Side chains at the interface of a minibinder and an HxlR-type protein

The surface this binder covers belongs to an HTH hxlR-type domain-containing protein from Alphaproteobacteria. It combines a largely nonpolar patch, formed by neighbouring helices, with loops that expose a tryptophan, an arginine and several small residues. Charged side chains lie around the edges.

Target sequence: MVSNAIELDRTRVLLDILSDRWTVPALGALCDSGGAARFNALRRALPAVSQKSLAACLRRLEMNGLVERHVFTKGRLAVEYRVTQLGHSIEAPVLALVAWSEQFGDQVDAARSRYREDALTA

Starting binder, 64 residues: QGLFRTPEFKEANRAFMEPMLEVRAEAEAEGEEAEEEEEESASGPLGLRYFLTFLSLLAPARAQ

Predicted structure:
């Protein structure tokens, strides 16, 4: 009985991470930059995101272990954000969702349409 | 080579951003300070809707 509660919490973790406006776009921008980027480079890659929202997004990514914040002190002070191995692991579940939707989405749409038609004629 | 590095993903990212850029530009052009929603509005039910929107942009790119 206790194991069921623990498993439910773990399943929700991934959905909570993915159910965020900026998580996937930001990870994508970081990966497109070779897995790491400075804040201003991310702002240019994500022009619709305000500075405040991007900073908050990066903080959430760091809190969840998907991104690491690196501070460099050689020469100028600089901050870089890097995708972790855990951050890269999100690619597989995202791909699986897309693949399932492509394979079975039309069947779901057909079922929904038939249900609505039957309800309208009942 | 991962999904996040594909050209299809990069294009989905750009397409995802485009409507939001238009909304911000319209607010600025009207002289309104658009009330920025707190980051809490970026998650939960609305966050899921945004994630699903992004997925729909990926599906056409992959079906190519």
């Amino acid at each position: 009985m206790v194991s069921n509660a623990i498993e439910l919490d773990r399943t929700r973790v991934l959905l909570d991470i993915l159910s965020d406006r900026w998580t996937v776009p930001a990870l994508g921008a970081l990966c497109d930059s070779g897995g790491a980027a400075r804040f201003n480079a991310l702002r240019r890659a994500l022009p619709a995101v305000s500075q405040k929202s991007l900073a908050a997004c990066l903080r959430r990514l760091e809190m969840n272990g998907l991104v690491e914040r690196h501070v460099f002190t050689k020469g100028r002070l600089a901050v870089e954000y890097r995708v972790t191995q855990l951050g890269h692991s999100i690619e597989a579940p995202v791909l699986a969702l897309v693949a399932w939707s492509e394979q079975f989405g039309d069947q779901v749409d057909a079922a929904r349409s038939r249900y609505r038609e039957d309800a309208l004629t009942a | 080579q991962g999904l996040f590095r594909t050209p299809e993903f990069k294009e989905a990212n750009r397409a995802f951003m485009e409507p939001m850029l238009e909304v911000r530009a319209e607010a600025e052009a009207e002289g309104e300070e658009a009330e920025e929603e707190e980051e809490e509005s970026a998650s939960g039910p609305l966050g899921l809707r945004y994630f699903l929107t992004f997925l729909s942009l990926l599906a056409p790119a992959r079906a190519q």

All structures and outcomes here are computed rather than measured, so real binding may differ.

The binder has three helices. Its opening loop lays L3 against target V94 and L95, and F4 against target L27, C31, I90 and E91. Helix 1 runs past target P25 and W22 toward A48, the acidic helix 2 meets target S50, S53 and R60, and helix 3 covers target L18, V24, L97 and V98. Each variant is made from, and compared with, the parent sequence, meaning the best design so far. Mutations are always in the binder, and target residues are labelled as such.

1. F54Y with A63N likely disfavors complex formation. In the parent, F54 on helix 3 rests against target V24 and P25, while A63 has no lasting contact. The variant cannot be placed reliably on the target. A tyrosine hydroxyl may be costly to bury against these nonpolar residues, but its effect cannot be separated from that of A63N. Neither mutation is kept.

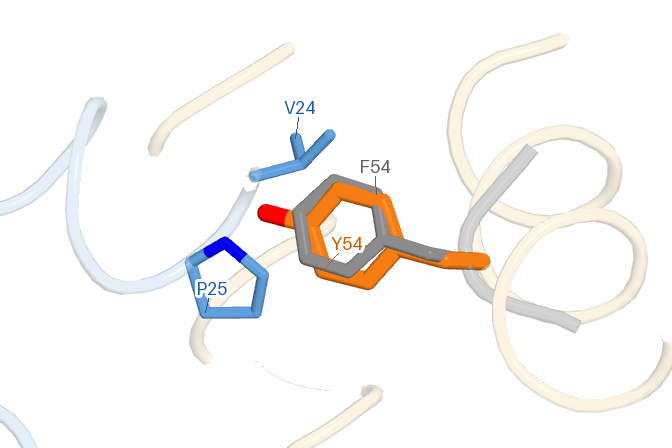
F54Y beside target V24 and P25, with the old side chain in gray, the new one in orange and target residues in blue. These views use one predicted model apiece and draw its polar contacts as dashes; the text goes by what most predictions agree on, which may be fewer bonds.

2. In the K10R variant, the predicted interaction with the target is about the same. K10 on helix 1 forms a salt bridge with target D32, and arginine preserves it, suggesting that either positive group serves. Elsewhere, L48 picks up target S19, while R24 leaves target A48 and E39 loses its hydrogen bond to target S53. The parent sequence retains lysine.

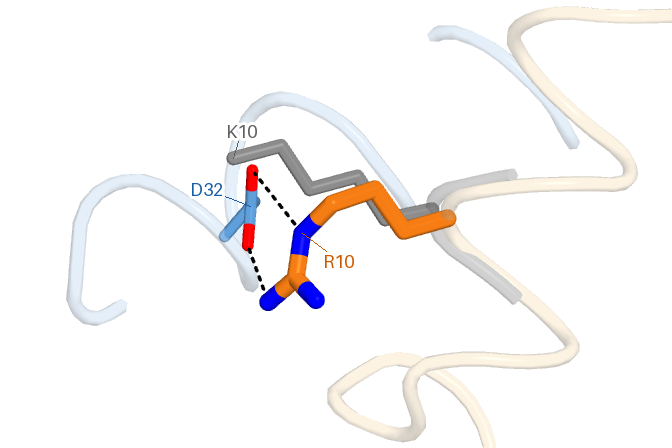
K10R shown with target D32.

3. In silico, E39R with F51L should lower affinity for the target. The parent's E39 hydrogen-bonds to target S53 and pairs with target R60, while F51 sits among target L18, V24, V94 and L97. The variant's own contacts are uncertain. Placing a positive charge near an arginine could cause repulsion, and leucine may cover the nonpolar patch less fully. Either could contribute, and both are dropped.

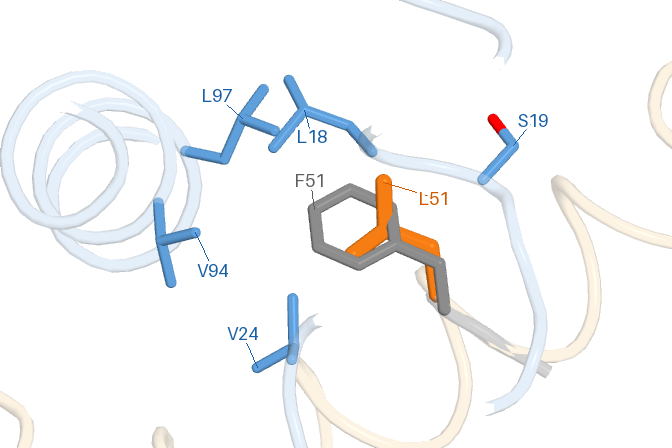
F51L among target L18, S19, V24, V94 and L97.

4. Engagement of the target by the E36Q, L55N variant is predicted to wane. Before mutation, E36 hydrogen-bonds to target S50 and L55 leans on target L97; afterward, no dependable arrangement emerges. Glutamine can still form hydrogen bonds, whereas asparagine is a poor partner for leucine and a weaker helix former. That makes L55N the likelier cause, though the pair does not prove it. The parent stands.

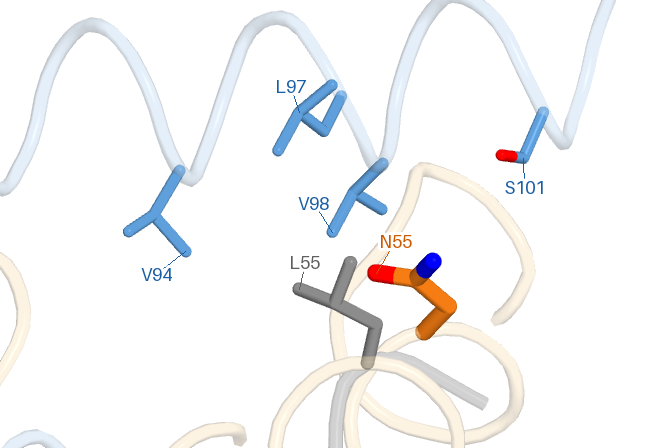
L55N, overlaid on the parent's pose, near target V94, L97, V98 and S101.

5. L55A alone likely disfavors complex formation and is not kept. The variant's position on the target is unclear, but alanine is probably too short to reach target L97 as leucine does. Because alanine suits helices well, lost nonpolar packing is a more plausible explanation than a weakened helix.

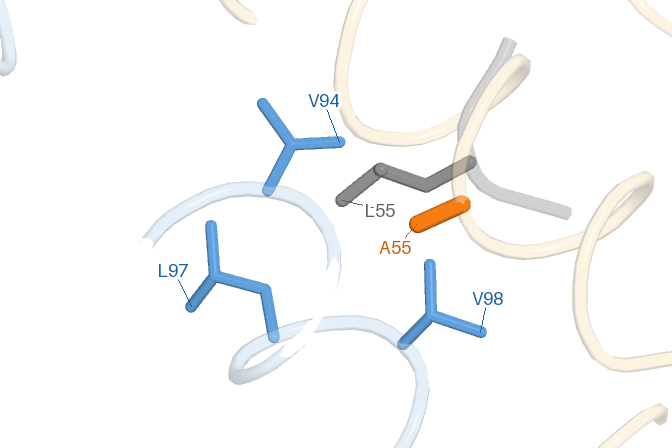
L55A, overlaid on the parent's pose, with target V94, L97 and V98.

6. In the M20W, Y50Q variant, the modelled interaction is weakened. M20 on helix 1 lies against target R21 and W22, and Y50 on helix 3 meets that same arginine. No trustworthy contacts are available for their replacements. Tryptophan may crowd a space that flexible methionine fits, while glutamine removes an aromatic face on which arginine can rest. Both mutations are discarded.

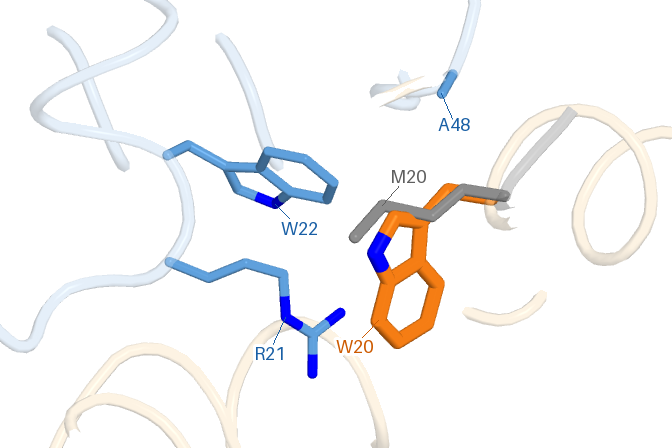
M20W beside target R21, W22 and A48.

7. In silico, S41T, S43T and L46E together should raise affinity. S41 has no stable contact, whereas T41 hydrogen-bonds to target R21. In the following loop, S43 only grazes target S19 and D20, while T43 settles against target R60. Position 46 makes no steady contact in either form. E38 also gains packing with target W22 and hydrogen bonds to target S50 and S53. Threonine keeps serine's hydroxyl and adds a methyl group, which may help seat this region, although no single mutation can take the credit. All three enter the parent sequence.

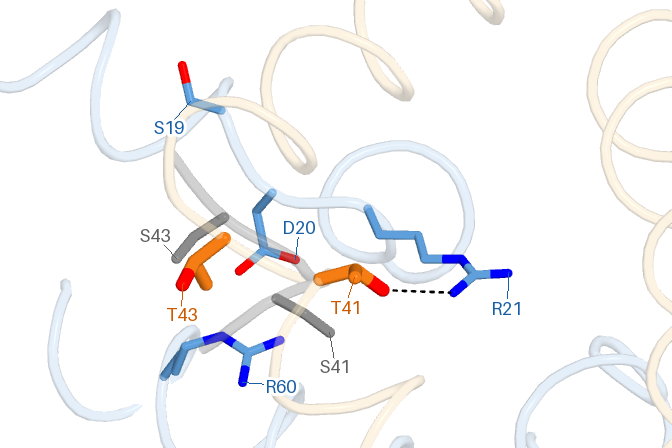
S43T and S41T with target S19, D20, R21 and R60.

8. Engagement by the F51M variant is expected to weaken. The phenylalanine ring touches target L18, V24, V94 and L97, and with methionine the binder has no well-defined placement. Methionine is also nonpolar, so in this parent the ring's breadth or rigidity seems to help. F51 stays.

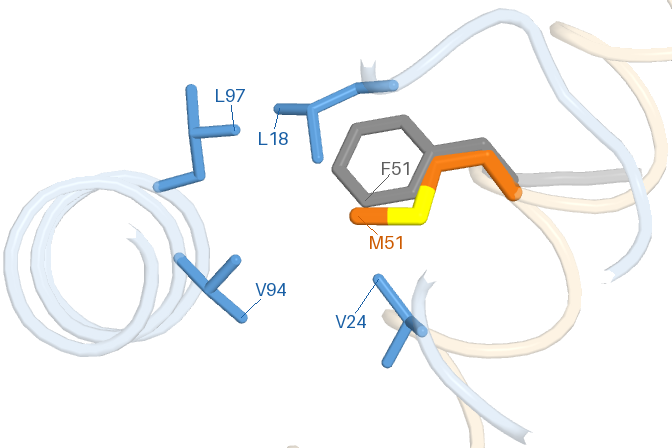
F51M among target L18, V24, V94 and L97.

9. E35Q likely leaves complex formation essentially unaffected. E35 on helix 2 rests against target S50, which glutamine only brushes. E36 gains a salt bridge with target K52, while E38 loses its packing against target S53 and T41 its hydrogen bond to target R21. These polar contacts may offset one another. The mutation is not carried forward.

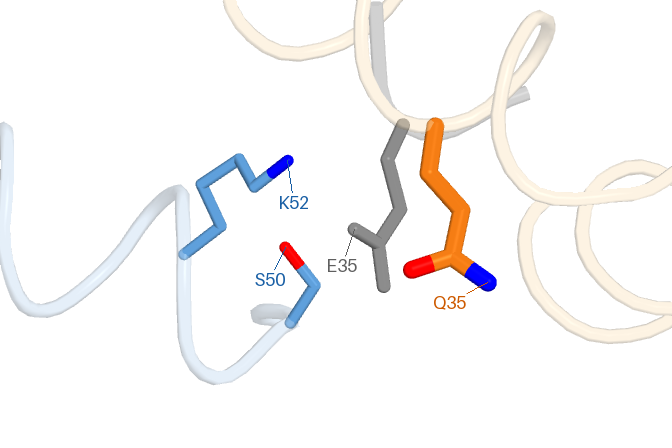
E35Q near target S50 and K52.

10. In the M17W, Y50E, F51I variant, the predicted interaction is greatly weakened. The parent's M17 nestles among target W22, P25, L46, A48 and V49, Y50 meets target R21, and F51 covers the patch around target V24. The variant yields no reliable complex. A bulky tryptophan and the loss of both aromatic rings could disturb several parts of the interface at once, so the blame cannot be apportioned. None is kept.

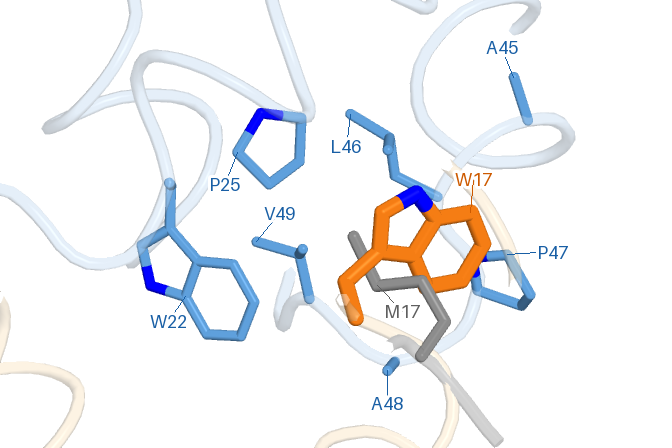
M17W, overlaid on the parent's pose, with target W22, P25 and A45 through V49.

11. In silico, L3V with F54D should lower affinity sharply. L3 makes a backbone hydrogen bond to target E91 and touches target V94 and L95, while F54 covers target V24 and P25. Where the new side chains lie is uncertain. Valine could retain the backbone bond despite its shorter reach, but aspartate would bring a charge to a nonpolar surface, plausibly the greater cost. The parent is unchanged.

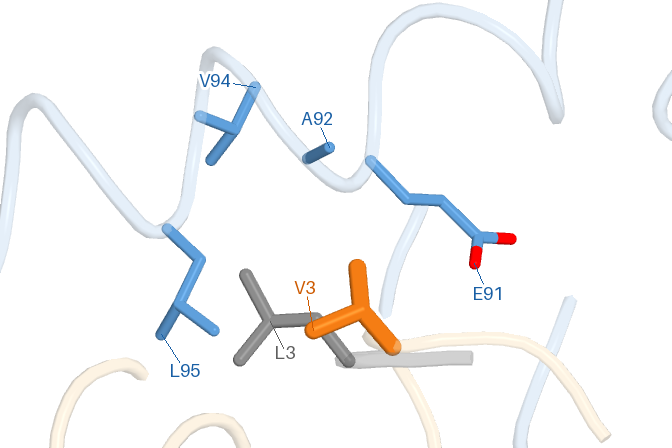
L3V beside target E91, A92, V94 and L95.

12. Predicted engagement by the R5M, R24P variant falls steeply. R5 in the opening loop contacts target C31, and R24 on helix 1 lies against target A48 and S50. The variant cannot be positioned with confidence. Proline lacks the backbone amide hydrogen that a helix uses, so R24P may distort helix 1, though R5M could also contribute. Both are set aside.

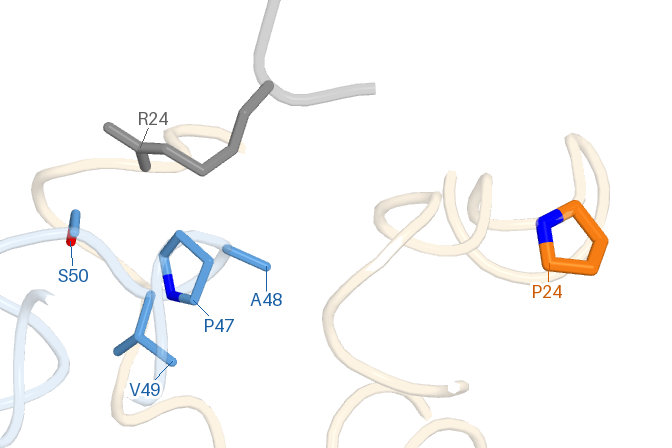
R24P, overlaid on the parent's pose, near target P47, A48, V49 and S50.

13. P60I likely favors complex formation and joins the parent sequence. P60 on helix 3 scarcely reaches target E102, and isoleucine has no steady contact, so direct packing does not explain the gain. Elsewhere, R62 forms a salt bridge with target E102, L48 makes a backbone-to-backbone hydrogen bond with target S19, and F4 regains contact with target I90. Removing proline may make helix 3 more regular and position its other residues better.

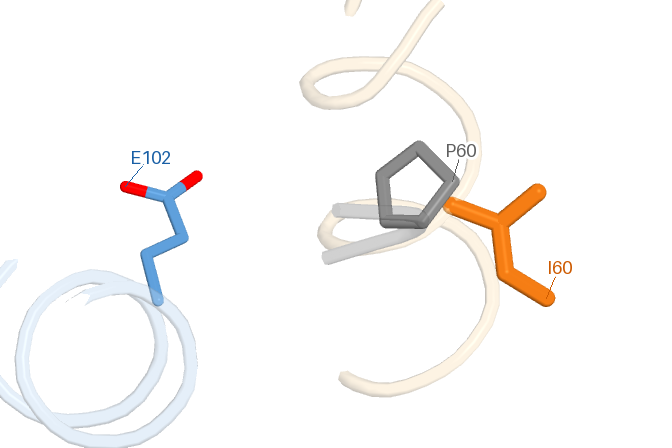
P60I shown with target E102.

14. In the N13F variant, the computed interaction is roughly preserved. N13 on helix 1 touches target P25 and hydrogen-bonds to its backbone. Phenylalanine gives up that bond but lies against both target P25 and L46. F51 gains target S19, while packing is lost between F4 and target I90, K10 and target D32, and M17 and target V49. Added nonpolar contact may balance the losses. The parent keeps N13.

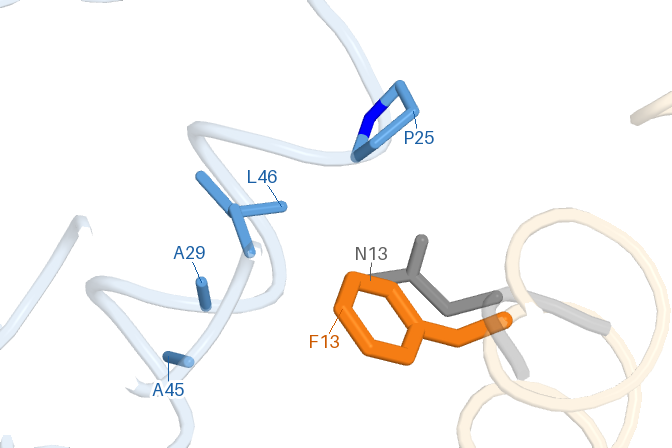
N13F with target P25, A29, A45 and L46.

15. In silico, F4K should lower affinity greatly. The parent's F4 is surrounded by target V24, L27, G28, C31, I90 and E91, bridging neighbouring helices. With lysine, no credible binding geometry emerges. This single mutation suggests that the site needs a broad nonpolar side chain, and that a possible charge pair with target E91 is no substitute. F4 is retained.

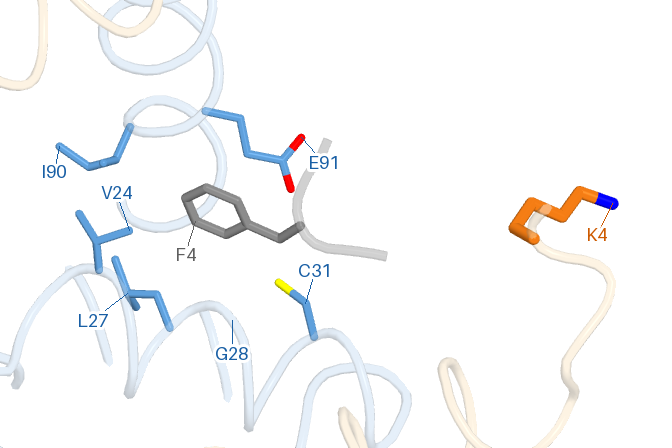
F4K, overlaid on the parent's pose, among target V24, L27, G28, C31, I90 and E91.

16. Engagement by the F9Y, M20H, L21W variant is predicted to drop severely. Along helix 1, F9 meets target V24 and G28, M20 meets target R21 and W22, and L21 meets target P47 and A48. The replacements' contacts are unresolved. Added polarity at positions 9 and 20, or added bulk at 21, could spoil the close fit of this helix face. All three are rejected.

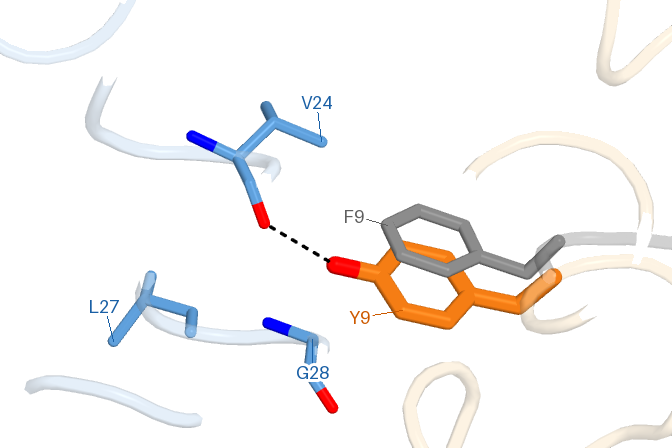
F9Y beside target V24, L27 and G28.

17. N13Q with P19E likely favors complex formation by a large margin. Glutamine keeps asparagine's contact with target P25 and the hydrogen bond to its backbone, while position 19 has no steady contact before or after. R24 gains a hydrogen bond to the backbone of target A48, and E37 a salt bridge with target R21. M17 shifts from target W22 and V49 to target P47, which L21 releases. Both new residues suit a helix better than those they replace, so a better-formed helix 1 is plausible, but their contributions are not separated. Both are carried forward.

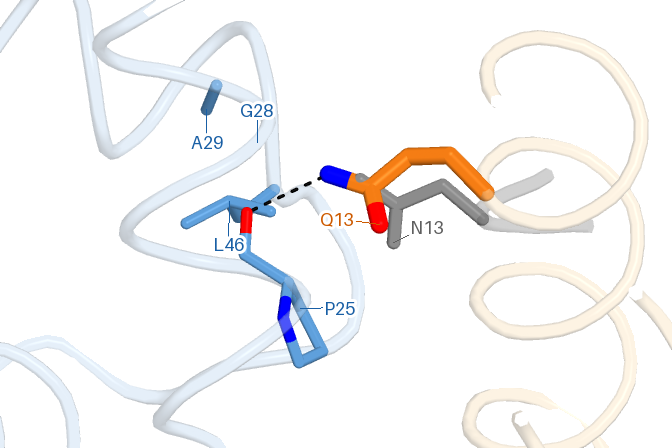
N13Q with target P25, G28, A29 and L46.

18. In the F51M, I60K variant, the predicted interaction is about unchanged. F51 touches target L18, V24 and L97, whereas methionine retains only target L18. Neither residue at position 60 makes a lasting contact. F51M alone was unfavorable in variant 8, so the intervening mutations may have made the ring less necessary, or I60K may compensate; the contacts do not settle this. Neither mutation is adopted.

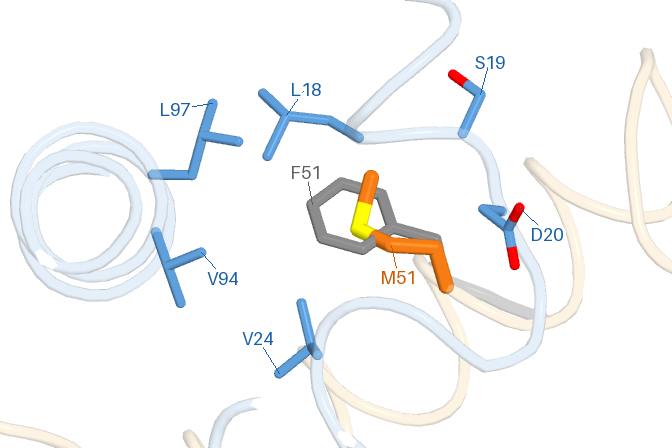
F51M among target L18, S19, D20, V24, V94 and L97.

The best design overall is variant 17, which carries N13Q, P19E, S41T, S43T, L46E and P60I. It is predicted to be far better than the starting binder, and its interface is modelled with confidence.

Final sequence: QGLFRTPEFKEAQRAFMEEMLEVRAEAEAEGEEAEEEEEETATGPEGLRYFLTFLSLLAIARAQ

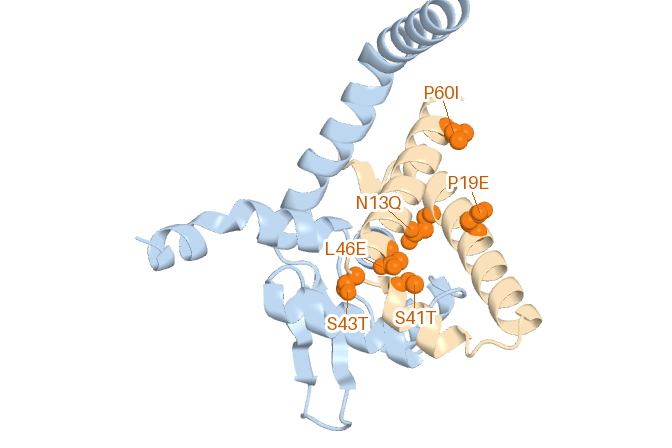
The whole final complex, with the target in pale blue, the binder in pale orange and side chains that differ from the start as orange spheres.

The predictions favor a binder that covers the target's helical patch with substantial nonpolar side chains. The clearest cases are F4, between target L27 and I90, and L55, against target L97. F9, F51 and F54 surround target V24, although methionine can serve at position 51 in some sequence contexts. F16, M17, M20 and L21 extend the nonpolar face over target W22, P25 and the loop around target A48; their support comes from contacts and combined mutations rather than isolated tests.

Around this core, the predictions favor matched polar groups: lysine or arginine at position 10 for target D32, glutamine at 13 for the backbone of target P25, and arginine at 62 for target E102. Acidic residues on helix 2 meet target R21, S50, K52 and S53, and threonines at 41 and 43 meet target R21 and R60. The backbones of A42 and L48 pair with those of target R21 and S19.

The favored designs also replace the helical prolines at positions 19 and 60, even though the new residues make no steady contact. The changes to avoid are charge in the nonpolar patch, a small or polar residue at position 55 and, more tentatively, tryptophan along the contact face of helix 1 or a new proline within it.